Student: The target is an Ig-like V-type domain of the rat polymeric immunoglobulin receptor.

Target sequence: NDTHVYTKDIGRTVTIECRFKEGNAHSKKSLCKKRGEACEVVIDSTEYVDPSYKDRAILFMKGTSRDIFYVNISHLIPSDAGLYVCQAGEGPSADKNNADLQV

Starting minibinder: QSNELLTVVINLSSLSDSDKKKFIKAAKKYATVVSITSTSVTVTVSEERITNFFYASNRFMRRVFKRPPDVEDPDFDSYDEDGNPVEVAFN

Predicted complex (target, then binder):
Amino acid sequence: NDTHVYTKDIGRTVTIECRFKEGNAHSKKSLCKKRGEACEVVIDSTEYVDPSYKDRAILFMKGTSRDIFYVNISHLIPSDAGLYVCQAGEGPSADKNNADLQV
Amino acid sequence: QSNELLTVVINLSSLSDSDKKKFIKAAKKYATVVSITSTSVTVTVSEERITNFFYASNRFMRRVFKRPPDVEDPDFDSYDEDGNPVEVAFN
């Protein structure tokens, strides 16, 4: 349960790095934000983006390996703060790691 | 050969059709367009250019949505008082 902490001021930009073990090259990639026990998808590799992030979040991947993806979130607002989960794959076997965004 | 390409997916659903076309036209200066849907564009951008691509994309969105300039942007002085790019890729 590694959690990477990102600290940015309101209005600034963060790039969240989501790194996974090899073997996730073709897995769906997503970043979700925890809300209670639920984790609501912010952006994923199938071109979905949550309405409140539409013009502020960009997902990008390195080459064809896709062992790492990034989410750039600009114009940060206080409600962006919270715990995010990087996921590679779907369901309970998905590879996961955490990012804690402090605004 | 360390010039790796990054795949970037950009959601454009918040933009007017006119602004979508402007964004895509300007993005071609930094990136190769891979696909376009009604709500998004997917591009490839070299690692060398990815940071500048993000700043240019964020400047475009800032102009359209009239947000204040980001002081961390290395081209901060490239915006006028209305938030429009003065000379950068997306004007």

All structures and binding changes here are computed predictions, unconfirmed by measurement.

Would you expect L5W with E47G to help this binder engage the target?

Tutor: No, they should hinder engagement. Binder Leu5 makes a backbone hydrogen bond to target Gly63, and binder Glu47 a salt bridge to target Lys62. The mutant cannot be placed reliably, perhaps because glycine removes that bridge and loosens the helix, though tryptophan may contribute.

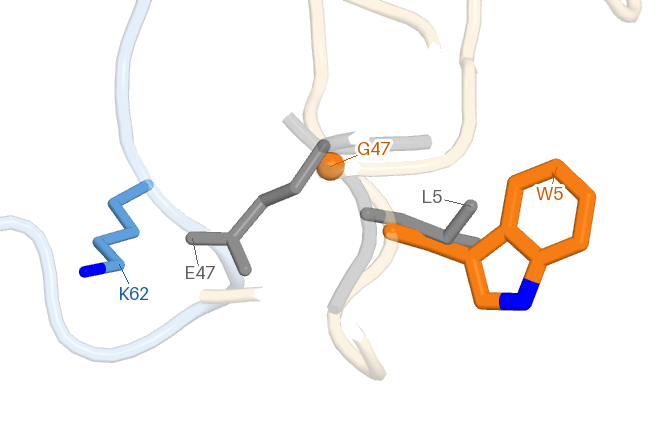
L5W and E47G overlaid on the starting pose near target Lys62, with old side chains gray, new ones orange and target residues blue. In every panel, a dashed line is a polar contact in that particular model; the discussion ignores those that don't recur across predictions.

Student: What's the verdict on N58L with E72D?

Tutor: Unfavourable, with weaker predicted binding. Both original residues only graze the target, around its Thr13, and no dependable complex emerges, so the contacts leave this loss unexplained.

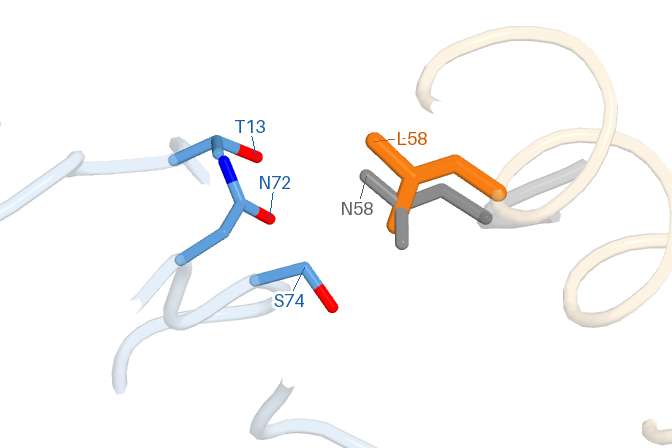
N58L overlaid on the starting pose near target Thr13, Asn72 and Ser74.

Student: Does S57F weaken or strengthen the grip?

Tutor: It is predicted to strengthen it. Ser57, on the binder's second helix, hardly reaches target Ile58, whereas phenylalanine rests against both Ile58 and Asp55. The ring probably covers hydrophobic surface that serine leaves exposed. This mutant becomes the incumbent, the design that subsequent mutations build on.

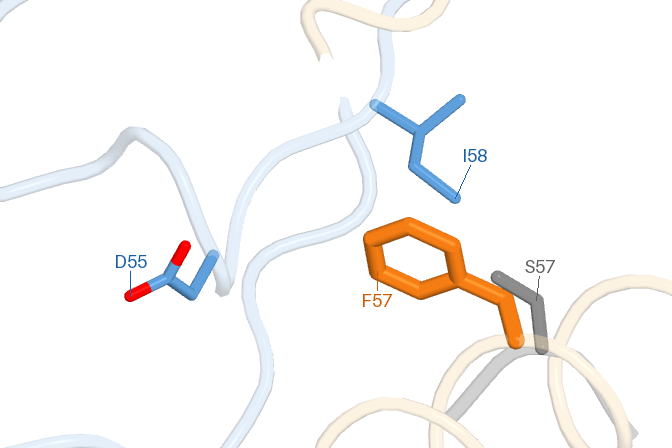
S57F beside target Asp55 and Ile58.

Student: Would you expect L6I to help?

Tutor: No, it should hinder engagement. Leu6, on the binder's first strand, touches target Phe60, Met61 and Lys62; isoleucine loses Met61. Both are similarly sized hydrophobic residues, so branching nearer the backbone apparently fits less well. Leu6 stays.

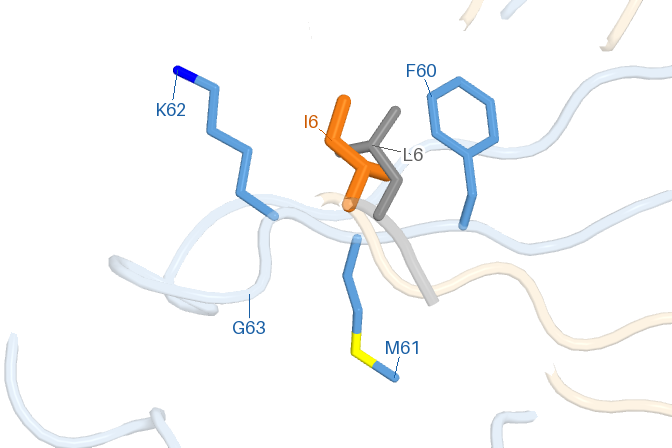
L6I beside target Phe60, Met61 and Lys62.

Student: What's the verdict on I50R, F65H, D70S and V71P?

Tutor: Favourable: predicted binding improves, and all four carry forward. Binder Arg50 keeps the packing on target Phe60, and binder Pro71 that on target Arg12. Binder His65 adds a hydrogen bond to target Asp55, which phenylalanine cannot make, while D70S moves a hydrogen bond from target Thr13 to His75.

Elsewhere, binder Phe53 gains contact with target Phe60. Binder Arg67 loses its salt bridge to target Asp55 but escapes the like-charged Arg56. No single mutation can take the credit.

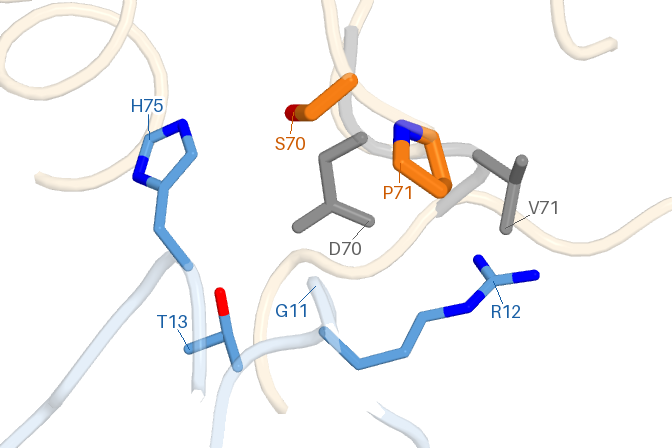
D70S and V71P near target Arg12, Thr13 and His75.

Student: Do V8A and E72D weaken or strengthen the grip?

Tutor: They strengthen it in the model, giving a new incumbent. Binder Glu72 hydrogen-bonds to target Thr13; aspartate bonds to that residue's backbone and forms a salt bridge with target Arg12. Binder Ala8 keeps target Phe60 but releases Ile58, which binder Ile10 now touches. The smaller side chain may let its neighbours settle closer.

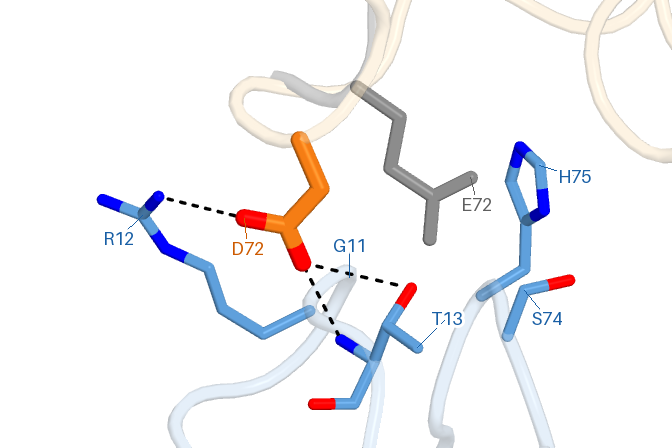
E72D near target Gly11, Arg12 and Thr13.

Student: Would you expect A56F to help?

Tutor: No, predicted engagement seems unaffected. Neither side chain holds a lasting contact with the target, so the ring presumably has nothing to cover. The incumbent keeps Ala56.

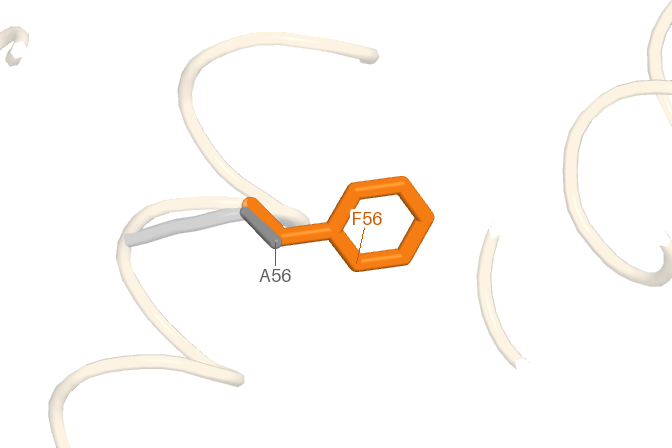
A56F, with no target residue close enough to draw.

Student: What's the verdict on I10V, S14R, S40V and F54S?

Tutor: Very unfavourable, with far weaker predicted binding and no trustworthy pose. In the incumbent, Phe54 nestles into a broad target patch including Thr13, Ile58 and Asn72, which serine probably cannot fill. Binder Ser14 and Ser40 hydrogen-bond to target Asp55 and Glu47 respectively, and binder Ile10 adds packing, so several losses may combine.

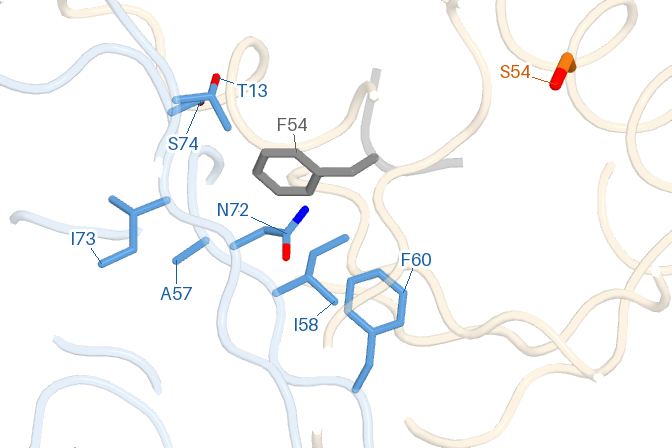
F54S overlaid on the incumbent's pose near target Thr13, Ile58 and Asn72.

Student: Do E4P, S40V, F54R and R67Y weaken or strengthen the grip?

Tutor: They should weaken it greatly. The mutant's placement is uncertain, but F54R would put a charge where the ring packs. The others endanger bonds to the target: binder Glu4's salt bridge to Lys62, Ser40's hydrogen bond to Glu47, and Arg67's to the Asp55 backbone.

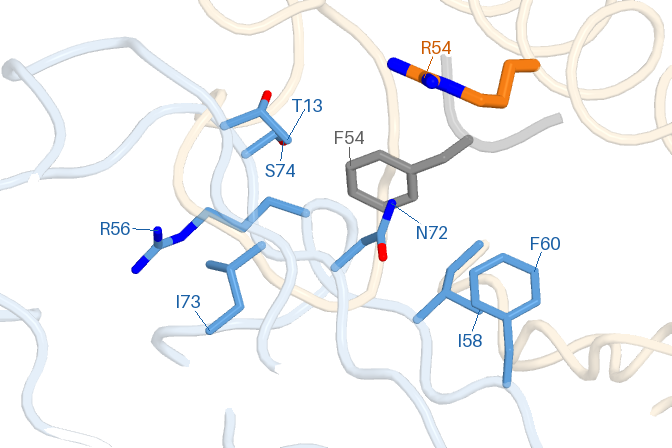
F54R overlaid on the incumbent's pose near target Arg56, Ile58 and Asn72.

Student: Would you expect T7E, R50I, R67L and S70T to help?

Tutor: No, they should hinder engagement. Binder Glu7 keeps the backbone bond to target Met61 and gains a salt bridge with target Arg66. However, R50I forfeits hydrogen bonds to target Thr15 and Asn72, while R67L and S70T lose those to the target backbone at Asp55 and Gly11. These losses plausibly outweigh the new bridge.

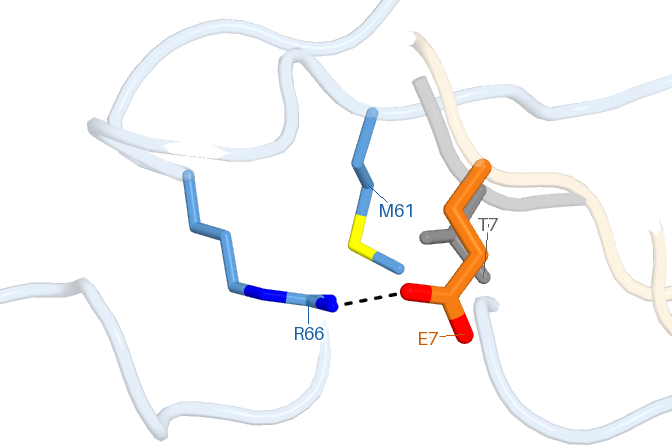
T7E near target Met61 and Arg66.

Student: What's the verdict on A8L, N11R, E47F and S70T?

Tutor: Very unfavourable: computed binding is far weaker, without a reliable complex. Binder Leu8 may crowd target Phe60, and binder Phe47 cannot replace glutamate's polar bonds to target Lys62 and Tyr70. Hydrogen bonds from binder Asn11 and Ser70 to the target backbone are also at risk.

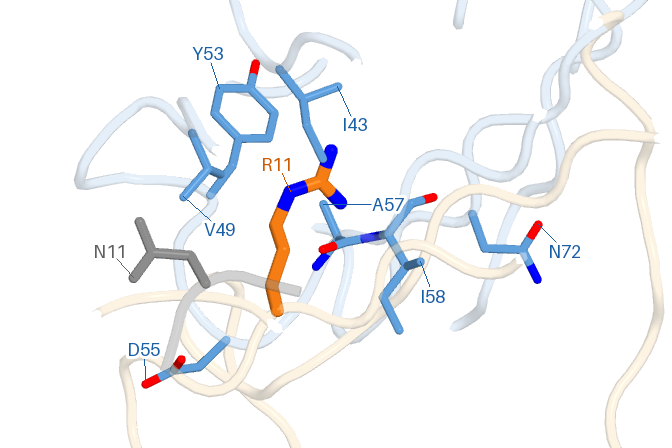
N11R overlaid on the incumbent's pose near target Val49, Tyr53 and Asp55.

Student: Do R50M, F54Y, R67L and F76Y weaken or strengthen the grip?

Tutor: Neither, the modelled grip is essentially unchanged, and the incumbent stays. Binder Tyr54 retains much of the ring's packing and adds hydrogen bonds to target Ser74 and the Arg56 backbone. Binder Met50 still lies against target Phe60 and Tyr70 but lacks arginine's hydrogen bonds. Binder Leu67 loses contact, and position 76 has no steady contact either way. Gains and losses may cancel.

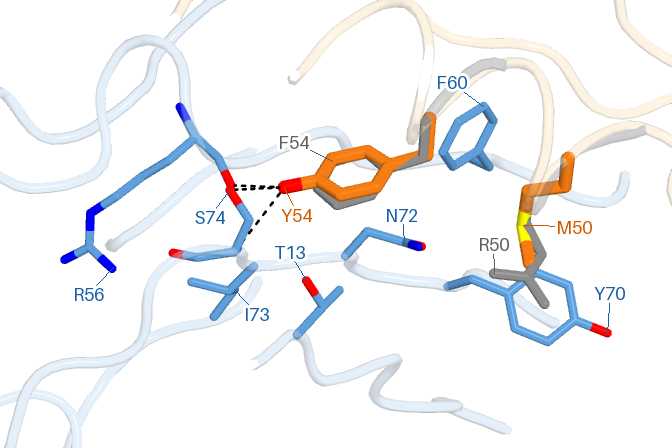
F54Y and R50M near target Arg56, Phe60, Tyr70 and Ser74.

Student: Would you expect D72E to help?

Tutor: No, engagement seems unaffected in the prediction, so binder Asp72 stays. Glutamate keeps the salt bridge with target Arg12, though it loses the bond to target Thr13's backbone. Since this reversal costs little, V8A probably accounts for the gain from pairing it with E72D.

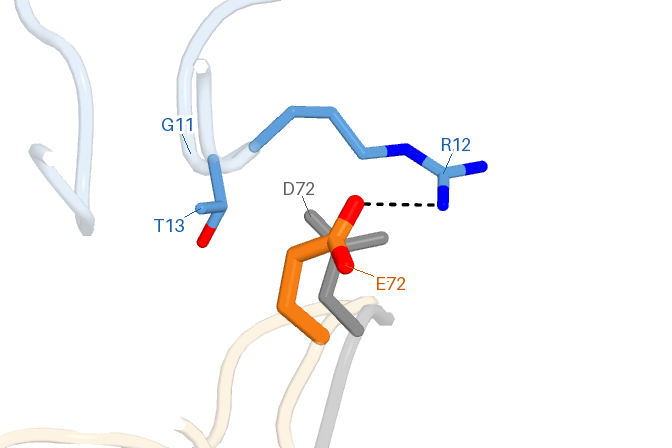
D72E near target Gly11, Arg12 and Thr13.

Student: What's the verdict on F57L with H65F?

Tutor: Very unfavourable, with far weaker predicted binding and no convincing pose. Leucine may cover target Asp55, Arg56 and Ile58 less fully than binder Phe57, and H65F removes a hydrogen bond to target Asp55. Yet the starting binder docks with Ser57 and Phe65, so the contacts don't explain the size of the drop.

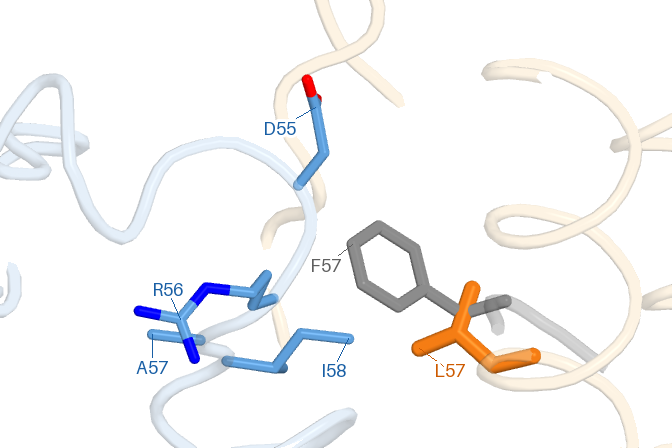
F57L near target Asp55, Arg56 and Ile58.

Student: Do V9R and E47Y weaken or strengthen the grip?

Tutor: They are expected to weaken it sharply. Binder Val9 touches target Glu47, where arginine might seem attractive, but no reliable complex supports that pairing. The binder's own Glu47 gives up the charge that complements target Lys62, a plausible cause.

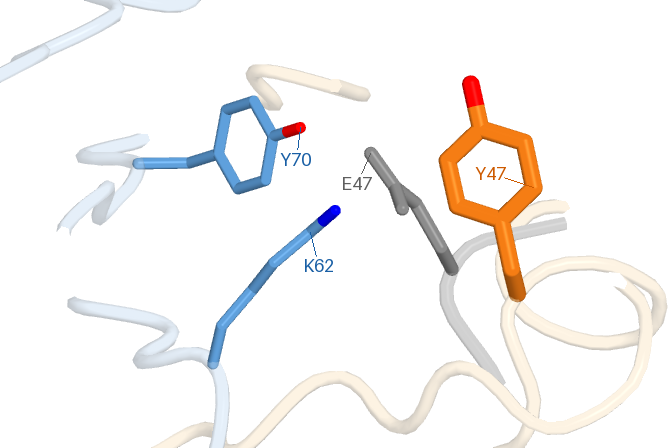
E47Y overlaid on the incumbent's pose near target Lys62 and Tyr70.

Student: Would you expect E47Y with F57R to help?

Tutor: No, they should severely hinder engagement. The pose is again unresolved. E47Y removes the salt bridge, and binder Arg57 would bring positive charge near target Arg56 and hydrophobic Ile58, despite the acidic Asp55 nearby. Every mutant replacing binder Glu47 fares worse, though none changes it alone.

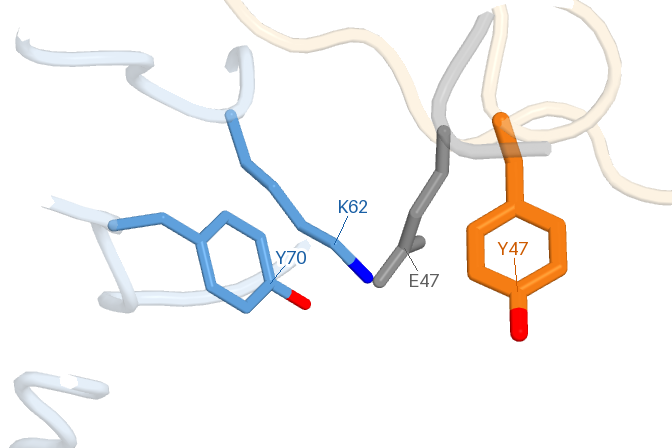
E47Y superimposed on the incumbent's pose beside target Lys62 and Tyr70.

Student: Which design comes out best overall?

Tutor: The one carrying V8A, I50R, S57F, F65H, D70S, V71P and E72D. It is predicted to bind far better than the start, with a confidently modelled interface.

Final sequence: QSNELLTAVINLSSLSDSDKKKFIKAAKKYATVVSITSTSVTVTVSEERRTNFFYAFNRFMRRVHKRPPSPDDPDFDSYDEDGNPVEVAFN

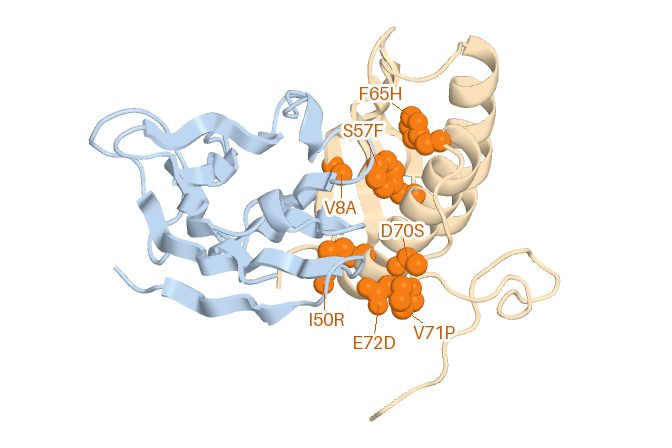
The final complex, with the target pale blue, the binder pale orange and side chains that differ from the start as orange spheres.

Student: What does this target want from a binder?

Tutor: The predictions favour hydrophobic cover over target Ile58 and Phe60. The binder's helix supplies aromatic rings at 53, 54 and 57, with tyrosine apparently tolerated at 54. Its first strand supplies leucine at 6, a small residue at 8 and a backbone bond from 7 to target Met61.

Around that core, they favour polar partners: binder Glu47 for target Lys62, either acid at binder 72 for target Arg12, binder His65 for target Asp55, and binder Arg50 for target Thr15 and Asn72. These preferences rest mostly on combined mutations, so they are less certain.

They argue against isoleucine at binder 6 and, more tentatively, against losing the acid at 47 or the rings at 54 and 57. Bulk that doesn't reach the target, as at 56, brings no predicted benefit.